# Reshaping an antibody interface against an EthD domain protein

The starting design was an antibody Fv, modelled against a largely helical surface of an EthD domain-containing protein from Chloroflexota.

Target sequence: MIKTIALAHRKPGLTREEYSKYWLETHAPLAARLIPYVKRYVQNHFVEVPGMEYEGDGIVEMWYDDIQSWQKSRDVVMSNKELAMDAANFVKMKAGNFWVVEEHVILDKMNKK

Starting design: VH: QVQLQESGPGLVKPSETLSLTCTVSGFSISDYLLHWVRQAPGKGLEWLGVILGGRDANYNTPFTSRLTISVDTSKNQFSLKLSSVTAADTAVYYCARSILGFFDHWGQGTLVTVSS VL: EIVLTQSPDFQSVTPKEKVTITCRASQSVITLLHWYQQKPDQSPKLLIKHASTPLSGIPSRFSGSGSGTDFTLTINSLEAEDAATYYCQQYMRGVATFGQGTKLEIK

Predicted starting complex, target first:
Amino acid sequence: MIKTIALAHRKPGLTREEYSKYWLETHAPLAARLIPYVKRYVQNHFVEVPGMEYEGDGIVEMWYDDIQSWQKSRDVVMSNKELAMDAANFVKMKAGNFWVVEEHVILDKMNKK
Amino acid sequence: QVQLQESGPGLVKPSETLSLTCTVSGFSISDYLLHWVRQAPGKGLEWLGVILGGRDANYNTPFTSRLTISVDTSKNQFSLKLSSVTAADTAVYYCARSILGFFDHWGQGTLVTVSS
Amino acid sequence: EIVLTQSPDFQSVTPKEKVTITCRASQSVITLLHWYQQKPDQSPKLLIKHASTPLSGIPSRFSGSGSGTDFTLTINSLEAEDAATYYCQQYMRGVATFGQGTKLEIK
Repeated sequence: MIKTIALAHRKPGLTREEYSKYWLETHAPLAARLIPYVKRYVQNHFVEVPGMEYEGDGIVEMWYDDIQSWQKSRDVVMSNKELAMDAANFVKMKAGNFWVVEEHVILDKMNKK
Repeated sequence: QVQLQESGPGLVKPSETLSLTCTVSGFSISDYLLHWVRQAPGKGLEWLGVILGGRDANYNTPFTSRLTISVDTSKNQFSLKLSSVTAADTAVYYCARSILGFFDHWGQGTLVTVSS
Repeated sequence: EIVLTQSPDFQSVTPKEKVTITCRASQSVITLLHWYQQKPDQSPKLLIKHASTPLSGIPSRFSGSGSGTDFTLTINSLEAEDAATYYCQQYMRGVATFGQGTKLEIK
């Protein structure tokens, strides 16, 4: 199981609320339909906490079976103009960061109910 | 200050190619969706197409065979070419920028007349 | 293609009256429906974004509402300067469309 993590920055001139709303309501259904080989897709919308300053504006997480599945997905996504054009509506281009990771769950009490 | 300005010939002969340029300032064209919209005299607004930073373009269906939108990042300009024009292509042509699905800045518009 | 149909096409109105303009989409646009004002010989001016959010500097008499396929622009107390043509617009899946426009004139 391979996981990707992307940090994104909002397009200049947007509030974080505008960014988050577009991301969840408009971009998310499109991405969920068009991104192949993804086993789990999670958007992390930043929560305002007094005294906290965040880098960027949101974090997306995606899970794949293996690196080959991610590479196939990446190649499809990078050539998909509908996705690229929709991202340009709300994401600052040429900004952010991206990681491919191996997830190690050390503790999981979330689903013991 | 975000600004867009259309330029090009105001008169084009039938069957020729209409060519317009939009010069932008206050932002990099490679970072935004850039559109052409037109309005025939006394008519409504008609969206022609969009381009993203010189990558791919989407064109309104009636124009897919005649319309090309292109980018010159070194001049901070993007352009419209509409081939095989007729009198029905007489319109005010606007360039515009979008974010979040709406057009936040428009050019002043330029009238192009297709006539012999 | 998502078709936007405005109503009415034209309305002659008295100052201080409430004016309602509707826009119906052929498919759901969620809340991604925007309103523009255009005066003669001018570029369109964005009034309302995302169905109901006025831009900064827009008079409070302008408001928008709706979601899905049915949207409304309201001018609560019309002023003479509001005589213009009004357009709704959507942009989904890389394609924008405009409504046919609603022209308001002062009686």

Residues are numbered sequentially along each chain, not by an antibody convention. All structures and effects were computed, and none was measured by experiment.

The heavy chain supplied most of the interface. Its Leu33, Val50 and Leu52 gathered around target Met85, while residues 56 to 58 in CDR-H2 met target Lys81. In CDR-H3, heavy-chain Leu100 lay against target Leu14, Glu18 and Tyr22, and the loop's backbone hydrogen-bonded to target Asn89. Light-chain Lys49 formed a salt bridge with target Glu18.

Each variant was made from and compared with the parent sequence, meaning the best design up to that point.

## 1. Heavy-chain Asn58Tyr and light-chain Lys49Tyr

Heavy-chain Asn58 hydrogen-bonded to target Lys81 and touched Met85, while light-chain Lys49, a framework residue, paired with target Glu18. The substitutions were a predicted loss for binding and were dropped.

Tyr58 only grazed target Met85, and heavy-chain Ala57 lost its backbone bond to target Lys81. Tyr49 met target Glu18 through packing and a hydrogen bond, without charge pairing. These changes may have outweighed a new hydrogen bond from heavy-chain Ser98 to target Asn89.

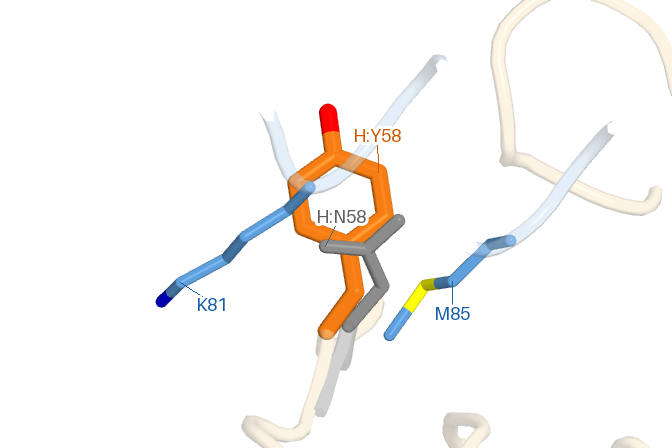
Heavy-chain Asn58Tyr, with the old side chain in gray, the new one in orange, and target Lys81 and Met85 in blue. Throughout, dashed lines are the polar contacts of just the one model drawn; the description keeps to bonds found in a majority of the models.

## 2. Heavy-chain Leu33Gln and Ala57Trp

Leu33 in CDR-H1 rested on target Met85 and Ala88, and Ala57 bonded to target Lys81 through its backbone. After the substitutions, the binder was expected to hold the target more loosely, so the parent sequence stayed.

Trp57 kept the backbone bond. Gln33 still touched target Ala88 and hydrogen-bonded to Asn89 and the Met85 backbone, but packing against target Ala84 and Met85 thinned. Polar bonds may have been poor compensation on this nonpolar patch.

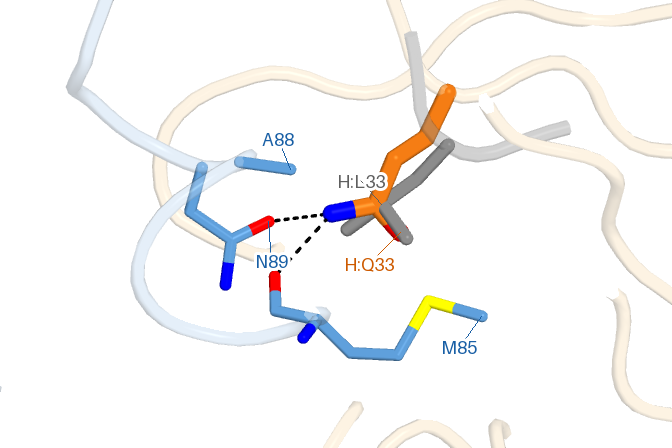
Heavy-chain Leu33Gln with target Met85, Ala88 and Asn89.

## 3. Heavy-chain Arg55Thr and Ile99Ala

Arg55 in CDR-H2 brushed target Met78 and Ala84, and Ile99 in CDR-H3 leaned on target Leu14. The computed interface was worse than that of the parent sequence, which was retained.

Thr55 made no lasting contact, and Ala99 touched target Lys11 instead of Leu14. Contacts appeared with target Pro12 and Met93, but heavy-chain Leu33 and Asn58 stopped packing against target Met85. Reduced hydrophobic contact at two sites was a plausible cause.

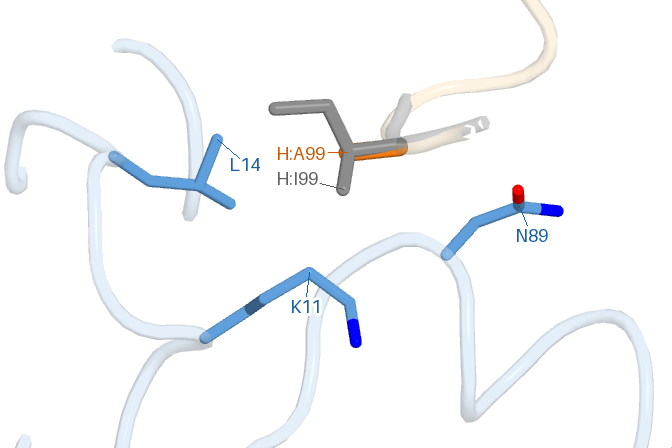
Heavy-chain Ile99Ala with target Lys11, Leu14 and Asn89.

## 4. Heavy-chain Leu33Ile and Leu100Tyr

Leu33 contacted target Met85 and Ala88, while Leu100 sat against target Leu14, Glu18 and Tyr22. The pair was a large predicted loss for binding and was discarded.

No reliable bound arrangement emerged. Isoleucine branches nearer the backbone than leucine, and tyrosine is longer and more rigid, so either could have spoiled the fit.

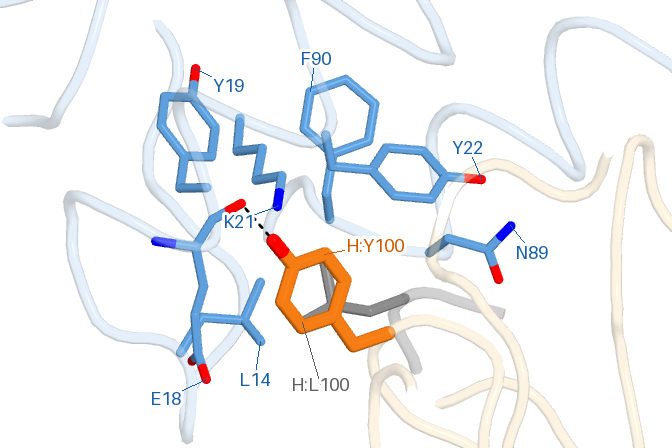
Heavy-chain Leu100Tyr among target residues including Leu14, Glu18, Tyr22 and Asn89.

## 5. Heavy-chain Leu52Ile and Leu100Trp

Leu52 in CDR-H2 covered target Ala84, Met85 and Ala88. Leu100, besides its packing, shared a backbone hydrogen bond with target Asn89. The modelled hold on the target became far looser, and the parent sequence stood.

The antibody could not be placed with confidence. Tryptophan may have been too bulky for the site, although altered branching at position 52 could also have contributed.

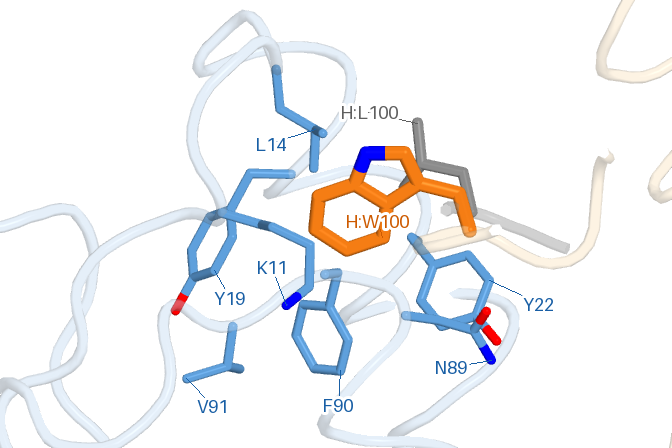
Heavy-chain Leu100Trp laid onto the earlier design's pose, near target Leu14, Tyr19, Tyr22 and Phe90.

## 6. Heavy-chain Asp31Phe and Val50Leu

Asp31 in CDR-H1 made a backbone hydrogen bond to target Lys11, and Val50 in CDR-H2 touched target Met85. The predicted interface was about equal to that of the parent sequence, so neither substitution was kept.

Both interactions survived, as might be expected for a backbone bond and a conservative hydrophobic exchange. Phe31 also reached target Met93 and Lys94, but the contacts did not explain why this brought no benefit.

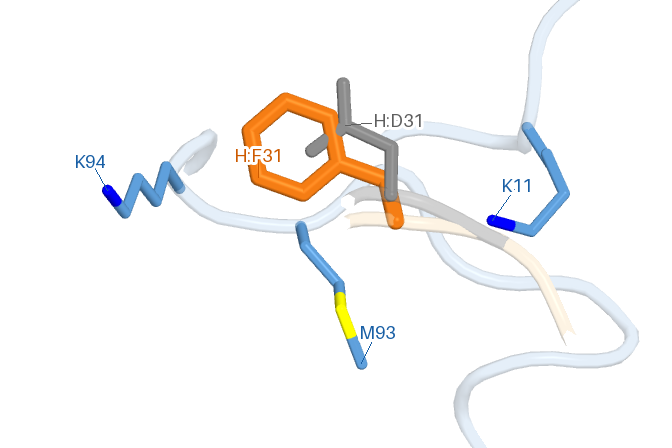
Heavy-chain Asp31Phe with target Lys11, Met93 and Lys94.

## 7. Heavy-chain Leu33Tyr and Ala57Leu

Leu33 lay on target Met85 and Ala88, and the Ala57 backbone engaged target Lys81. Together the substitutions were a large computed loss for binding and were abandoned.

The bound geometry was uncertain. An aromatic ring at position 33 may have crowded the target helix, though its effect was not separated from that of Leu57.

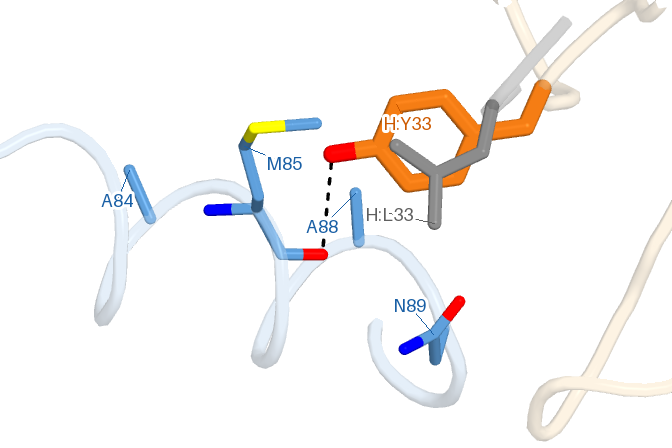
Heavy-chain Leu33Tyr with target Ala84, Met85, Ala88 and Asn89.

## 8. Heavy-chain Asn58Asp and Leu100Phe

Asn58 met target Lys81 and Met85, and Leu100 nestled against target Leu14, Glu18 and Tyr22. This variant was predicted to grip far more loosely than the parent sequence and was set aside.

No dependable contacts could be assigned. All three aromatic replacements of Leu100 had now accompanied large losses, suggesting a site suited to leucine's shape, although each came with a second substitution.

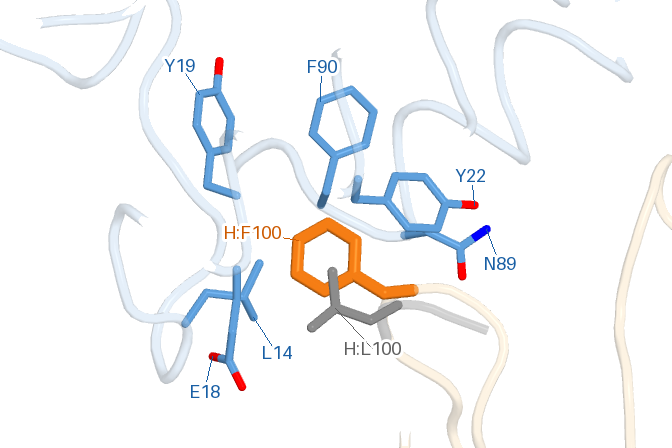
Heavy-chain Leu100Phe laid onto the earlier design's pose, near target Leu14, Glu18, Tyr22 and Phe90.

## 9. Heavy-chain Asp56Phe and Ile99Val

Asp56 in CDR-H2 touched target Lys81, and Ile99 touched target Leu14. The computed interface was better, and this variant became the parent sequence.

Phe56 spread across target Ser79, Asn80, Lys81, Ala84 and Met85, while Val99 reached target Lys11 and Leu14. Heavy-chain Arg55 gained a hydrogen bond to the target Met78 backbone, and heavy-chain Asn58 left target Met85. The broad ring probably buried surface that a small, charged aspartate could not, though the substitutions were assessed together.

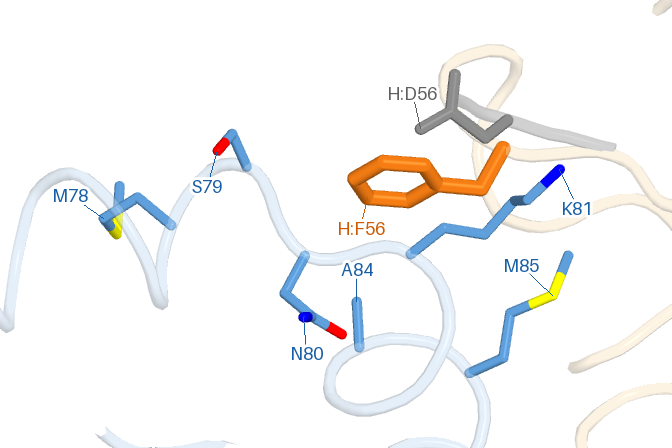
Heavy-chain Asp56Phe with target Met78, Ser79, Asn80, Lys81, Ala84 and Met85.

## 10. Heavy-chain Val99Ile and light-chain Met92Ile

Heavy-chain Val99 contacted target Lys11 and Leu14, whereas light-chain Met92 in CDR-L3 had no consistent partner. The pair was predicted to be binding-neutral and was not adopted.

The restored Ile99 kept only target Leu14, and Ile92 remained uninvolved. This near-reversal suggested that Phe56 had supplied most of the preceding gain.

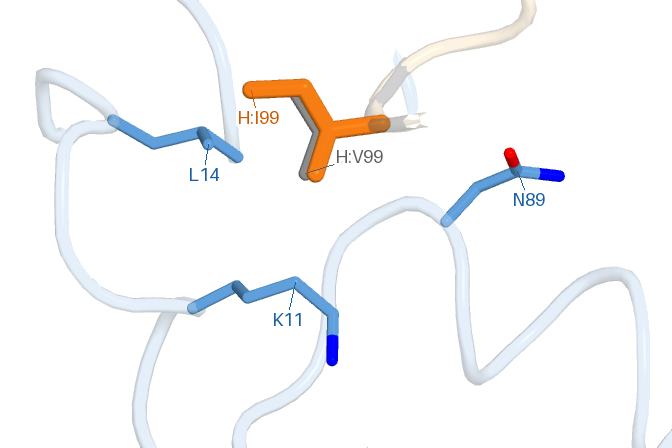
Heavy-chain Val99Ile with target Lys11, Leu14 and Asn89.

## 11. Heavy-chain Arg55Lys and Ala57Ser

Arg55 hydrogen-bonded to the backbone of target Met78, and Ala57 used its own backbone to bond to target Lys81. The binder was expected to hold on about as tightly as before, leaving the parent sequence unchanged.

Ser57 preserved its bond, while Lys55 merely skimmed target Met78. The arginine's hydrogen bond therefore appeared to contribute little.

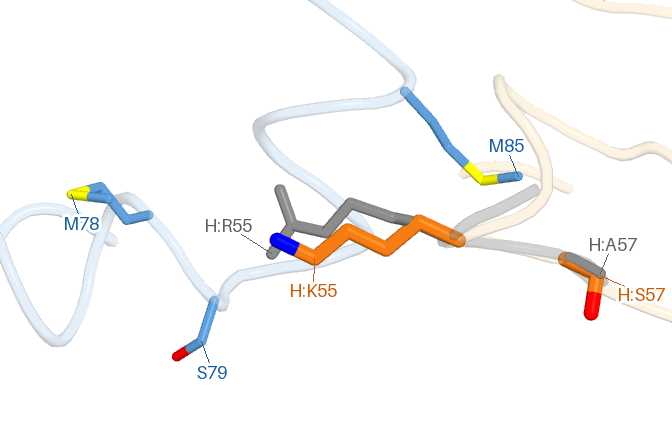
Heavy-chain Ala57Ser and Arg55Lys with target Met78, Ser79 and Met85.

## 12. Heavy-chain Leu33Ser and light-chain Arg93His

Heavy-chain Leu33 covered target Met85 and Ala88. Light-chain Arg93 in CDR-L3 lay against target Glu82, near the like charge of target Arg33. The modelled interface was far worse than that of the parent sequence, and the variant was dropped.

His93 hydrogen-bonded to target Glu82, but Ser33 scarcely reached leucine's former partners. Heavy-chain Asp31 and Asn58 also lost packing against target Met93 and Lys81, respectively. Lost hydrophobic cover probably outweighed any relief of charge repulsion.

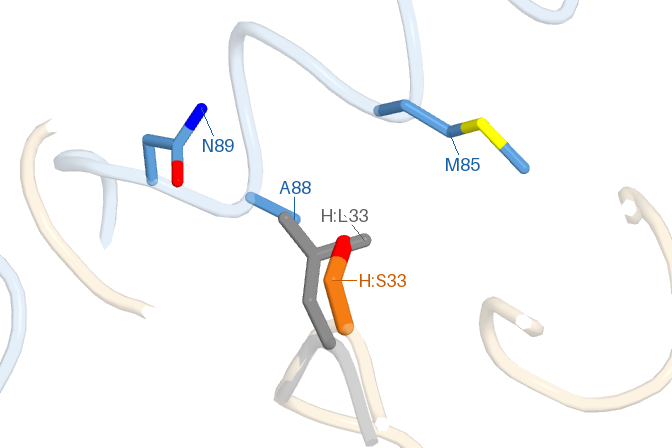
Heavy-chain Leu33Ser with target Met85, Ala88 and Asn89.

## 13. Heavy-chain Leu52Phe and Asn58Val

Leu52 rested on target Ala84, Met85 and Ala88, while Asn58 both touched and hydrogen-bonded to target Lys81. The substitutions were computed to be binding-neutral and were not carried forward.

Phe52 kept leucine's contacts and added target Met93. Val58 gave up the hydrogen bond but lay against target Lys81 and Met85. Extra nonpolar contact may have balanced the missing bond.

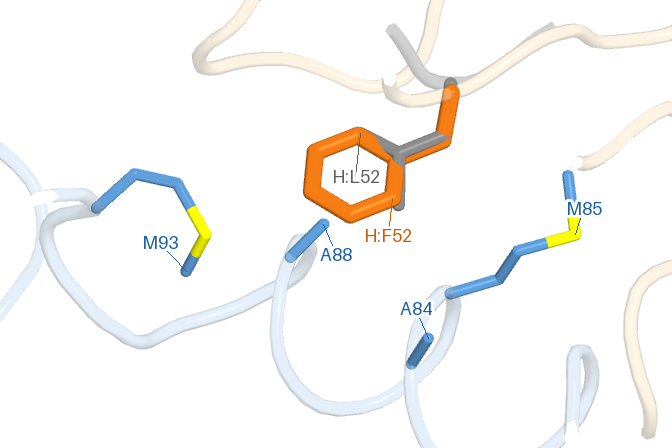
Heavy-chain Leu52Phe with target Ala84, Met85, Ala88 and Met93.

## 14. Heavy-chain Leu33Tyr and Ser98Thr

Leu33 sat on target Met85 and Ala88, and Ser98 in CDR-H3 had marginal contact with target Asn89. The predicted grip was far looser than that of the parent sequence, which stayed.

No trustworthy complex resulted. Tyr33 had now fared badly alongside two different substitutions, strengthening the inference that its ring did not fit.

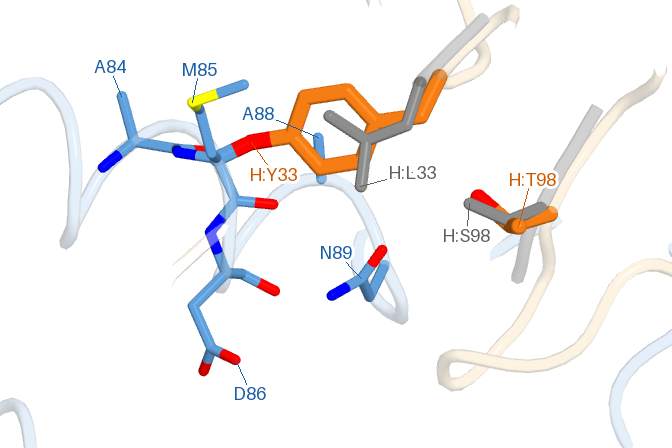
Heavy-chain Leu33Tyr and Ser98Thr with target Ala84, Met85, Asp86, Ala88 and Asn89.

## 15. Heavy-chain Gly101Leu and light-chain Ile30Arg

Heavy-chain Gly101 in CDR-H3 made a backbone hydrogen bond to target Asn89, and light-chain Ile30 in CDR-L1 just grazed target Glu25. The predicted interface was better than that of the parent sequence, and both substitutions were kept.

Leu101 retained the bond and added packing against target Tyr22 and Asn89. Arg30 hydrogen-bonded to target Thr26 and the Glu25 backbone, while light-chain Leu32 and Arg93 lost contact with target Thr26 and Glu82, respectively. Filling the space beside glycine, extending a polar side chain to the helix, or both could explain the gain.

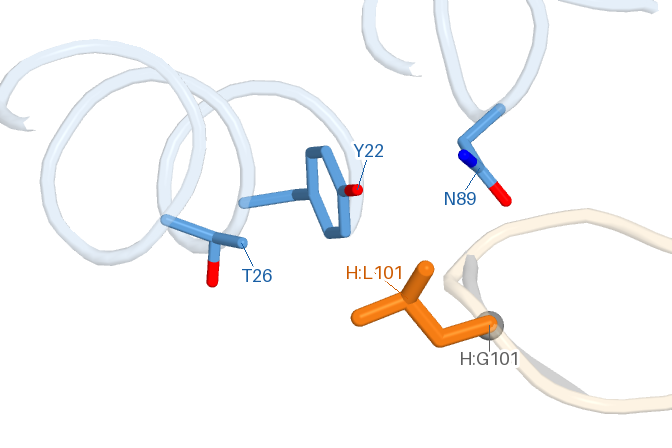
Heavy-chain Gly101Leu with target Tyr22, Thr26 and Asn89.

## The final design and what the target favored

Variant 15 was the best design, carrying heavy-chain Asp56Phe, Ile99Val and Gly101Leu with light-chain Ile30Arg. Its interface was modelled with confidence, and its predicted binding was far better than that of the starting design.

Final sequence: VH: QVQLQESGPGLVKPSETLSLTCTVSGFSISDYLLHWVRQAPGKGLEWLGVILGGRFANYNTPFTSRLTISVDTSKNQFSLKLSSVTAADTAVYYCARSVLLFFDHWGQGTLVTVSS VL: EIVLTQSPDFQSVTPKEKVTITCRASQSVRTLLHWYQQKPDQSPKLLIKHASTPLSGIPSRFSGSGSGTDFTLTINSLEAEDAATYYCQQYMRGVATFGQGTKLEIK

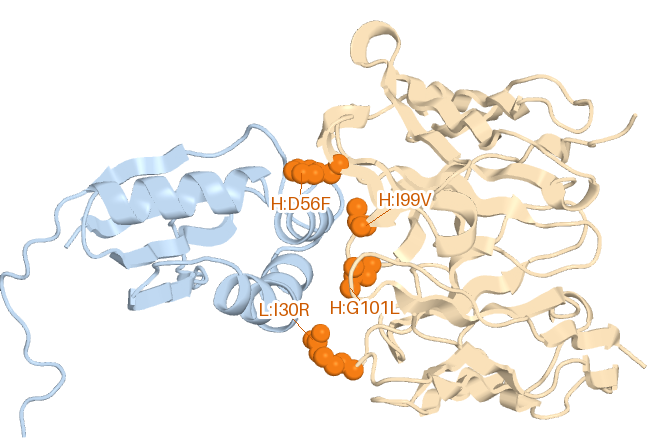
The final complex, with the target in pale blue, the binder in pale orange, and side chains that differ from the start as orange spheres.

The predictions favored two heavy-chain leucines as anchors: Leu33 on target Met85 and Ala88, and Leu100 against target Leu14, Glu18 and Tyr22. Around them, the best design preserved backbone bonds to target Lys11, Lys81 and Asn89, and the salt bridge from light-chain Lys49 to target Glu18.

Predicted gains came where lightly engaged positions acquired more contact: an aromatic ring at heavy-chain 56, and an aliphatic side chain at heavy-chain 101 together with a long hydrogen-bond donor at light-chain 30. Heavy-chain 99 accepted valine or isoleucine, and heavy-chain 31, 50 and 52 accepted larger hydrophobic residues without evident benefit.

Because substitutions came in pairs, these assignments remained inferences. With that limit, the predictions argued against aromatic residues at heavy-chain 100, and against replacing heavy-chain Leu33 with a polar, aromatic or differently branched side chain.